# Tuning an antibody against a DUF1883 domain-containing protein

Let's begin with an alanine, the very last residue in our target sequence. The target is a DUF1883 domain-containing protein, and this alanine belongs to a site made of strands and loops. Facing it is our binder, an antibody Fv. Every structure here, and every verdict on whether binding rises, falls or holds, is computed rather than measured.

Here is the target: MARVKASLKLFGGDTVVVRCSERCHIHLMSENKRLKETQTDILSVQDRDNAWLTVPYTGVWNVLIDSHSQSLEHSISYIAA

And here is the starting antibody: VH: QVQLQESGPGLVKPSETLSLTCTVSGFSVSSYAVHWVRQAPGKGLEWLGVIKILGLTYYNTPFTSRLTISVDTSKNQFSLKLSSVTAADTAVYYCARNDDGVFDHWGQGTLVTVSS VL: EIVLTQSPDFQSVTPKEKVTITCRASQSVDSYLHWYQQKPDQSPKLLIKHASTLQSGIPSRFSGSGSGTDFTLTINSLEAEDAATYYCQQYDKVPRTFGQGTKLEIK

Modelled complex:
Amino acid sequence: MARVKASLKLFGGDTVVVRCSERCHIHLMSENKRLKETQTDILSVQDRDNAWLTVPYTGVWNVLIDSHSQSLEHSISYIAA
Amino acid sequence: QVQLQESGPGLVKPSETLSLTCTVSGFSVSSYAVHWVRQAPGKGLEWLGVIKILGLTYYNTPFTSRLTISVDTSKNQFSLKLSSVTAADTAVYYCARNDDGVFDHWGQGTLVTVSS
Amino acid sequence: EIVLTQSPDFQSVTPKEKVTITCRASQSVDSYLHWYQQKPDQSPKLLIKHASTLQSGIPSRFSGSGSGTDFTLTINSLEAEDAATYYCQQYDKVPRTFGQGTKLEIK
């Protein structure tokens, strides 16, 4: 079950760095619905222990990690543009 | 106090490579992105690109094949190289620090003239 | 790429009068827009950040407003030292882009 692990205020061009202790699914979801209220932009990396995801625009972005392991360790940081 | 200062040759011949440095003090090069902006004489500001921490770069589309931005952490210096220059590359070149989405500190700029 | 179009390109203004400069974006940038002042032979100086927030040390006669695609910089009572070129800059998307500039002269 994917759970939100962080909510980050990011500027367009910022890169989110996620590392996991084992392979997981990593998603970065925008709360900003620029085109339509029902749409949320998502950046994803599947079945990886790391992700480097550059956001296309400024706003609040939620980091979700989906793992089968209850003992998953992770780190989340970002690199400002 | 935060300071940035550009330096390099004032004159570059057409088809050669323009090479500049931006020497910084008052902040860690490992903690802030630095952007490069230029201004042709009598013209407006043009964004060239950014180097983020860990050396990640993004270049404005017209420059993707000619522009290289790098950092030397041991010297507190950023560098810009622009290859195959023409007269259209004549400009004042600025480096600027990004903090919280703003260019809060700019260098004084250095004029580069491309002329035979 | 976001195109920012400023109006007017050039304006000659009497001291103590109100000046309004506009910036129109080709698509919405929400409130992610800055205003810079550039005097001759100087680097740009930040005036207004995030559409409406006055930068520390900037006189209160400067203000900014707008969101989405339409933004305004206002100088409420022009001073002689305000003669400069003014640029809007969006930071919503990469590449970062600037307006073409508005040059103000004192007359």

Antibody residues carry H: for heavy or L: for light and are numbered sequentially along each chain. Target residues have no prefix.

At the outset, the heavy chain gathers around that alanine, Ala81, while its CDR-H2 loop also reaches Gly13, Thr15, Trp52, Ile79 and Ala80. The light chain covers Phe11 through Gly13, along with Arg34, Tyr57 and Thr58. We compare each candidate with the reference, meaning the best design so far.

## H:K52H

In silico, H:K52H should lower affinity for the target. H:Lys52, in CDR-H2, hydrogen-bonds to Thr15 and the Gly13 backbone while lying against Ile79, Ala80 and Ala81. The histidine cannot be placed reliably, so we can only suspect that a shorter, mostly neutral ring stands in poorly. We keep lysine.

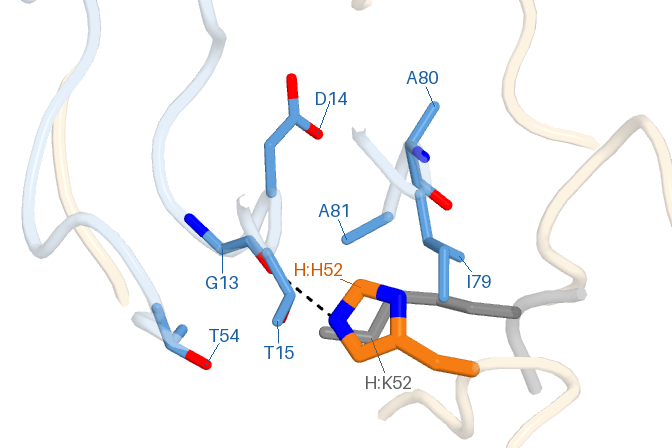
Here is H:K52H near Gly13, Thr15 and Ile79 through Ala81, with the old side chain gray, the new one orange and target residues blue. Here and below, any dashes link polar atoms that lie close in one sampled model; some don't hold up in repeat predictions, and the text doesn't count them.

## L:K93R

From what the model says, L:K93R likely enhances binding. Either side chain at this CDR-L3 position rests on Tyr57, close to the similarly charged Arg34. Elsewhere, H:Asp100 picks up contact with Phe11. Arginine's flat guanidinium group may suit the tyrosine ring better, though the local contacts look alike. This candidate becomes the reference.

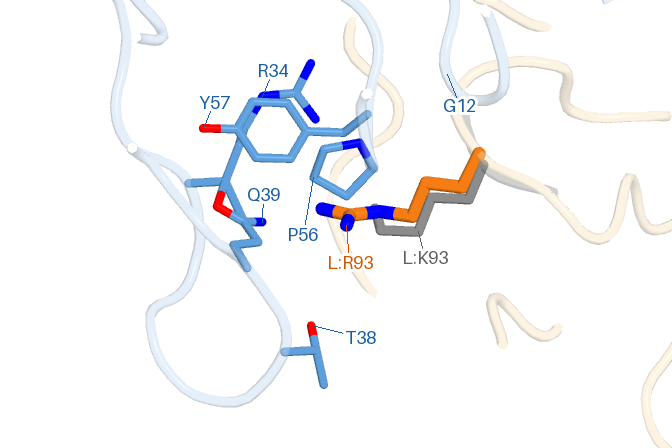
L:K93R appears beside Arg34, Pro56 and Tyr57.

## H:K52N

The H:K52N variant is predicted to lose affinity. Asparagine retains only the contact with Ile79, giving up lysine's hydrogen bonds and its hold on Ala80 and Ala81. H:Leu56 also parts from Thr15. The short, neutral amide probably cannot span the same gap, and we set it aside.

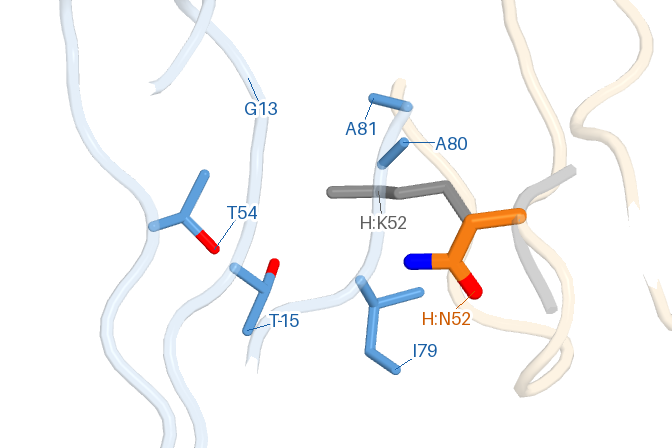
H:K52N is shown with Gly13, Thr15 and Ile79 through Ala81.

## H:V50D

If H:V50D is made, predicted binding is poorer. Valine and aspartate both just graze Ala81 from CDR-H2, but notice what happens around them. H:Lys52 loses its hydrogen bonds to Gly13 and Thr15, and L:Tyr32 loses a contact with Lys9. Perhaps the new negative charge draws H:Lys52 away from its partners. Valine stays.

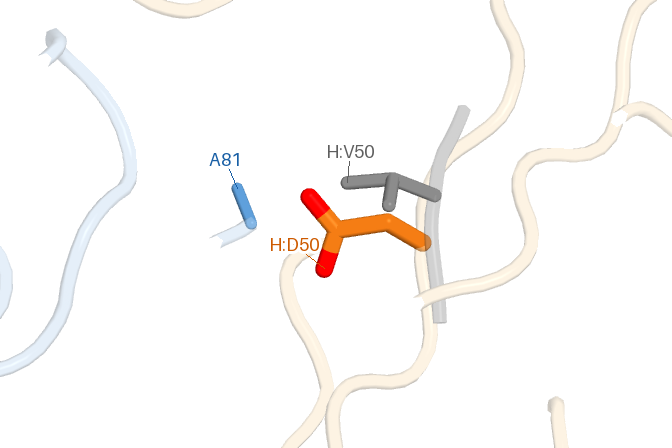
H:V50D is drawn next to Ala81.

## H:K52Q

Given H:K52Q, the model would expect diminished binding. Glutamine preserves the bond to the Gly13 backbone and the contacts from Ile79 through Ala81, but lacks the Thr15 bond and the positive charge. Taken with histidine and asparagine, this suggests that the position wants reach and charge together. The reference stands.

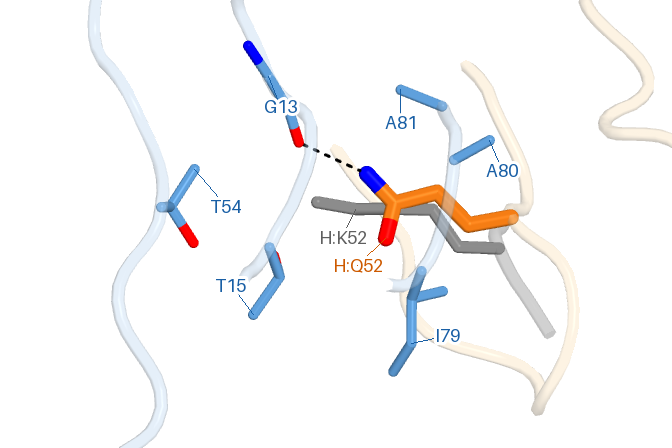
H:K52Q sits among Gly13, Thr15 and Ile79 through Ala81.

## H:I53T

Seemingly, the H:I53T variant's computed affinity is higher than that of the reference. Isoleucine in this CDR-H2 position leans on Ile79, whereas threonine only brushes it. Less contact hardly explains a gain, although a smaller, polar side chain might let the loop settle more comfortably. We carry H:I53T forward alongside L:K93R.

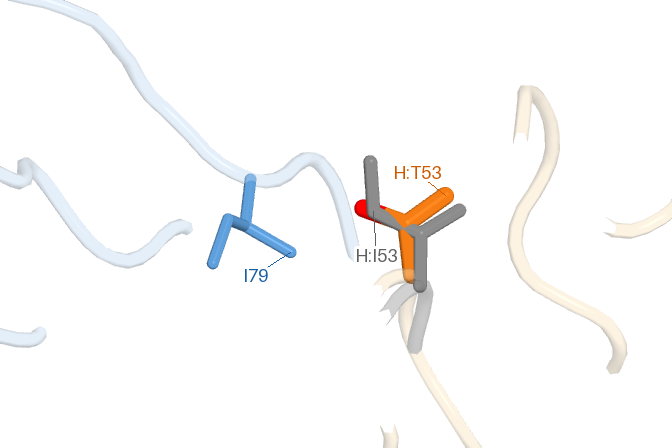
H:I53T appears with Ile79.

## L:Y32G

In silico, L:Y32G should leave affinity about where it is. In the reference, this CDR-L1 tyrosine lies against Lys9 and Thr58; glycine makes no lasting contact. Meanwhile, Arg34 gains a hydrogen bond from the L:Ser28 backbone and a salt bridge with L:Asp30, and the backbones of L:Asp92 and Gly12 form a hydrogen bond. These may offset the missing ring. Without a gain, we retain tyrosine.

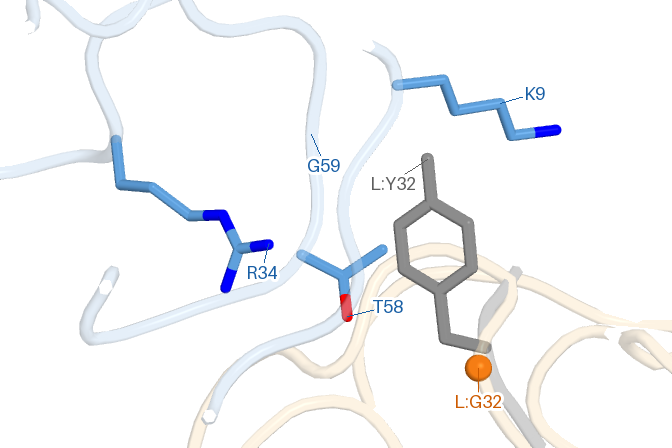
L:Y32G is shown with Lys9, Arg34 and Thr58.

## H:D100Y

From what the model says, H:D100Y likely has no appreciable effect on binding. This CDR-H3 aspartate now only skims Phe11. You might imagine a tyrosine stacking against that ring, but its contact is just as marginal. The reference is unchanged.

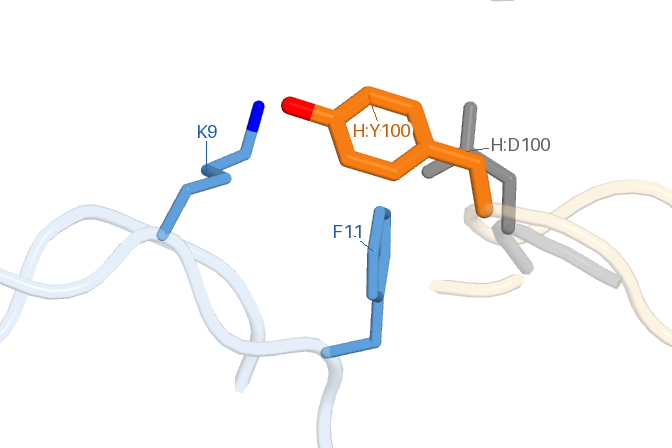
H:D100Y is drawn with Lys9 and Phe11.

## L:R96L

The L:R96L variant is predicted to lose a great deal of affinity. From CDR-L3, L:Arg96 hydrogen-bonds to the Gly12 backbone, something a leucine side chain cannot do. Leucine's placement is uncertain, so blaming the missing bond or charge remains an inference. We keep arginine.

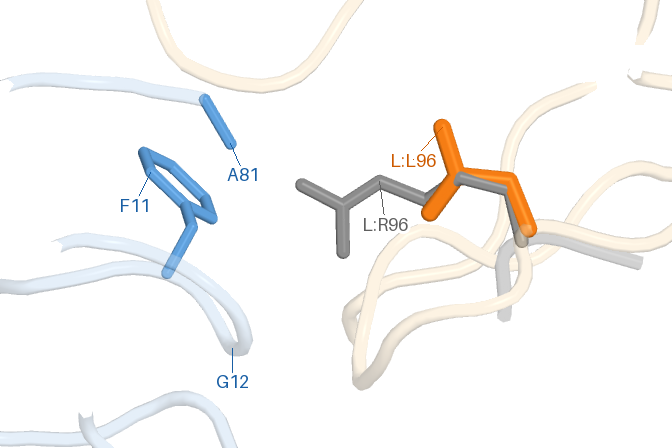
L:R96L appears near Phe11, Gly12 and Ala81.

## H:A33V

If H:A33V is made, the model suggests poorer binding. Both residues meet Ala81 from CDR-H1, but with valine, H:His35 loses its hydrogen bond to the Ala81 backbone. The branched side chain plausibly crowds the end of the target out of position. Alanine stays.

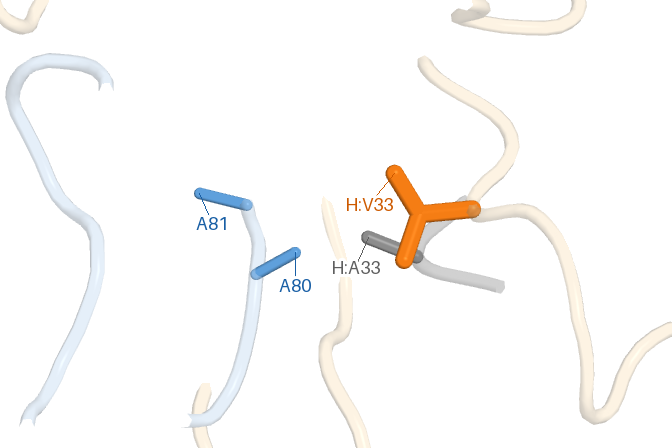
H:A33V is shown beside Ala80 and Ala81.

## L:D92F

Given L:D92F, the model would expect essentially unaltered binding. This CDR-L3 aspartate uses its side chain for a salt bridge with Arg34 and a hydrogen bond to the Thr58 backbone. Phenylalanine trades those for packing against Tyr57 and Thr58, while its own backbone keeps bonding to Thr58. H:Leu56 leaves Thr15, and L:Arg93 no longer sits near the like charge of Arg34. Gains and losses appear to cancel, and we stay with aspartate.

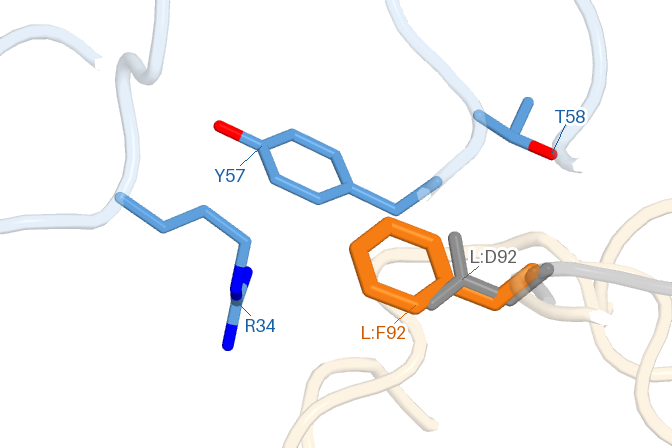
L:D92F is drawn with Arg34, Tyr57 and Thr58.

## H:L56W

Seemingly, the H:L56W variant's modelled affinity is about the same as that of the reference. Leucine in this CDR-H2 position currently touches Thr15 and Trp52; tryptophan touches Trp52 and Ile79. The larger ring seems merely to exchange one neighbour for another, so leucine remains.

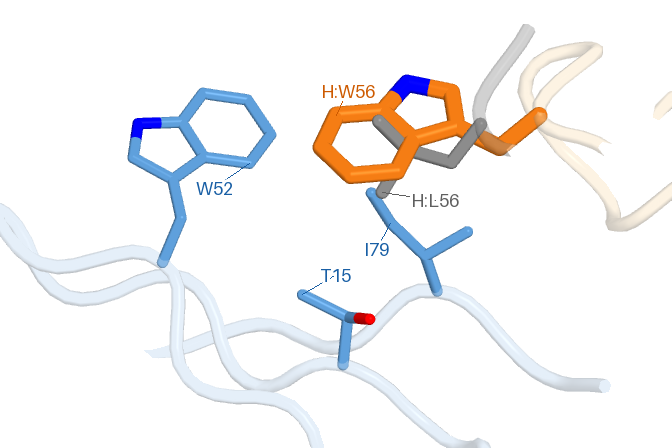
H:L56W appears among Thr15, Trp52 and Ile79.

## H:F103Y

In silico, H:F103Y should raise affinity for the target. Neither residue engages the target consistently from this CDR-H3 position, so the contacts offer no explanation. The added hydroxyl could influence the loop's shape or the pairing of the chains, but that is conjecture. H:F103Y joins the reference.

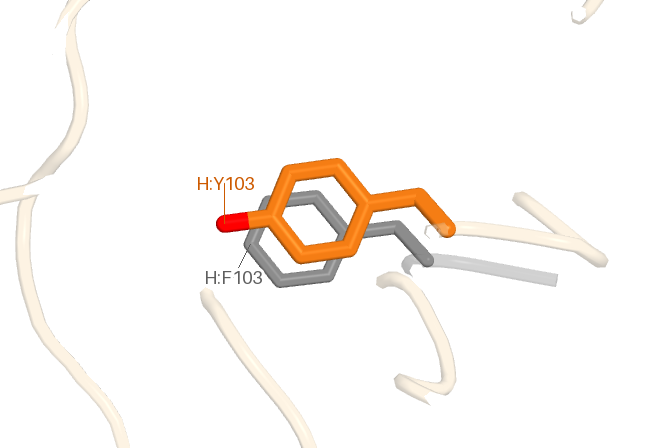
H:F103Y is shown with no target residue near enough to draw.

## H:D99S

From what the model says, H:D99S likely makes little difference to binding. The replacement removes a negative charge from CDR-H3, at a spot where neither aspartate nor serine holds on to the target. We do not adopt it.

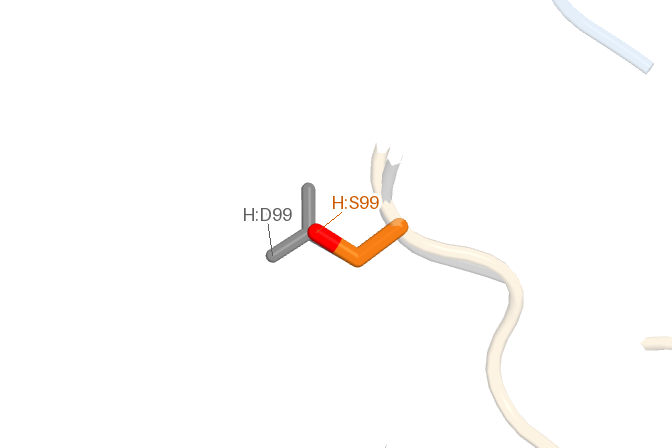
H:D99S appears without any nearby target residue.

## L:V94L

The L:V94L variant is predicted to gain affinity. Valine and leucine both rest against Gly13 from CDR-L3. Glycine leaves its backbone accessible, and the longer leucine may cover that surface more snugly, though it finds no new partner. This candidate becomes the reference.

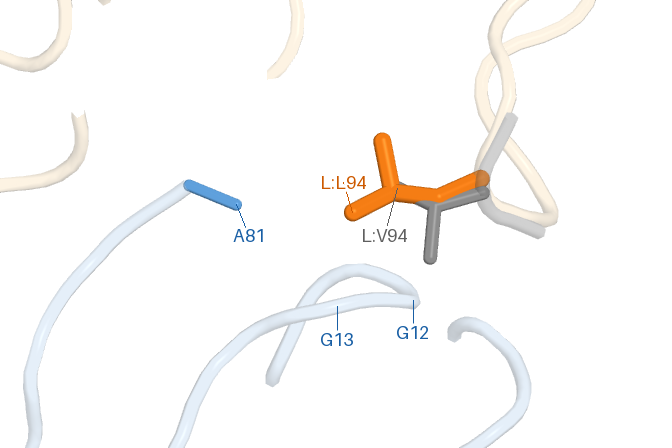
L:V94L is drawn with Gly12, Gly13 and Ala81.

## H:D99S, with L:Leu94 in place

If H:D99S is made in this updated reference, predicted binding is comparable. Once again, neither side chain has a stable partner on the target, which suggests that this CDR-H3 charge matters little. Aspartate stays.

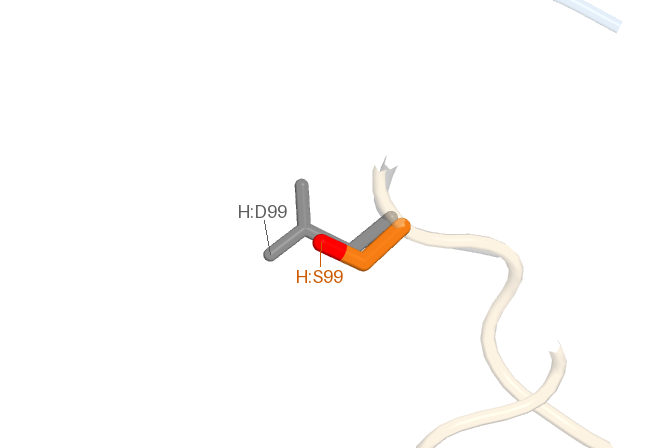
H:D99S is shown with no target residue in drawing range.

## H:D100G

Given H:D100G, the model would expect much the same binding. Glycine, like aspartate, has only glancing contact with Phe11, and H:Leu56 loses touch with Trp52 at no evident cost. With tyrosine also tolerated, this CDR-H3 position looks permissive. The reference holds.

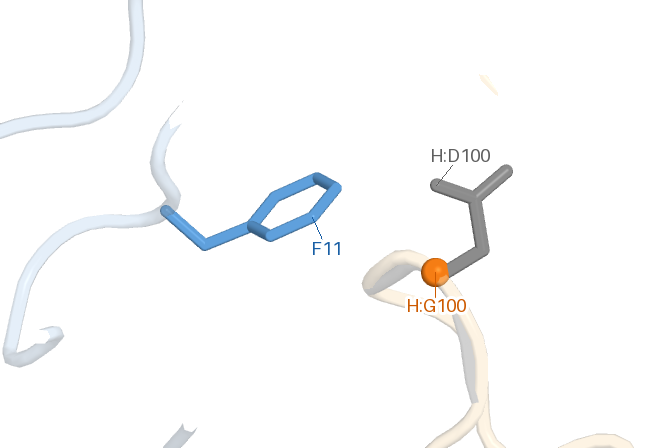
H:D100G appears beside Phe11.

## H:I53T + H:F103Y + L:K93R + L:V94L

That brings us to the best design overall, which combines these replacements and is predicted to bind far better than the starting antibody.

Here is its sequence: VH: QVQLQESGPGLVKPSETLSLTCTVSGFSVSSYAVHWVRQAPGKGLEWLGVIKTLGLTYYNTPFTSRLTISVDTSKNQFSLKLSSVTAADTAVYYCARNDDGVYDHWGQGTLVTVSS VL: EIVLTQSPDFQSVTPKEKVTITCRASQSVDSYLHWYQQKPDQSPKLLIKHASTLQSGIPSRFSGSGSGTDFTLTINSLEAEDAATYYCQQYDRLPRTFGQGTKLEIK

Its interface is modelled with confidence. H:Thr53 now hydrogen-bonds to the Ala80 backbone through both its own backbone and its side chain, and H:Val50 sits against Ala81. H:Lys52 keeps its bond to Gly13, though no longer to Thr15. We cannot assign these shifts to any single replacement.

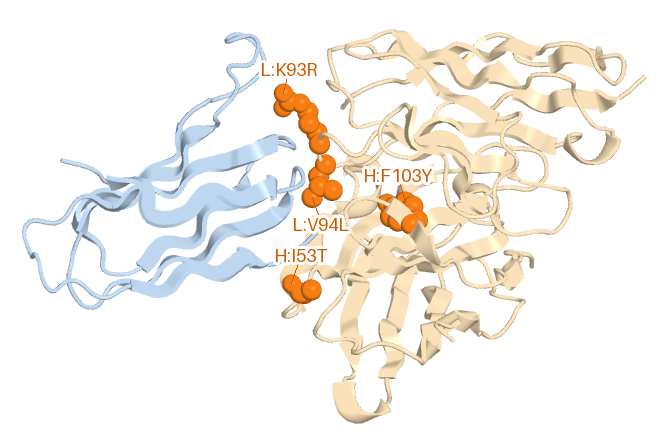
The whole final complex shows the target in pale blue, the antibody in pale orange and the side chains that differ from the start as orange spheres.

So what does this target want? The predictions favor long, positive side chains that reach the backbone of its glycines: L:Arg96 for Gly12 and H:Lys52 for Gly13. Around Ala80 and Ala81, they favor a small residue at H:33, the hydrogen bond from H:His35, and threonine over isoleucine at H:53. They prefer arginine at L:93 against Tyr57, leucine at L:94 against Gly13 and, away from direct contact, tyrosine at H:103.

Thr58 is held by backbone hydrogen bonds from L:91 and L:92, and the latter accepts either aspartate or phenylalanine. Trp52 is served about equally by leucine or tryptophan at H:56, and the replacements tried at L:32, H:99 and H:100 change little. What the predictions tell us to avoid is extra bulk at H:33, a negative charge at H:50, and shorter, neutral side chains at H:52 or, above all, at L:96.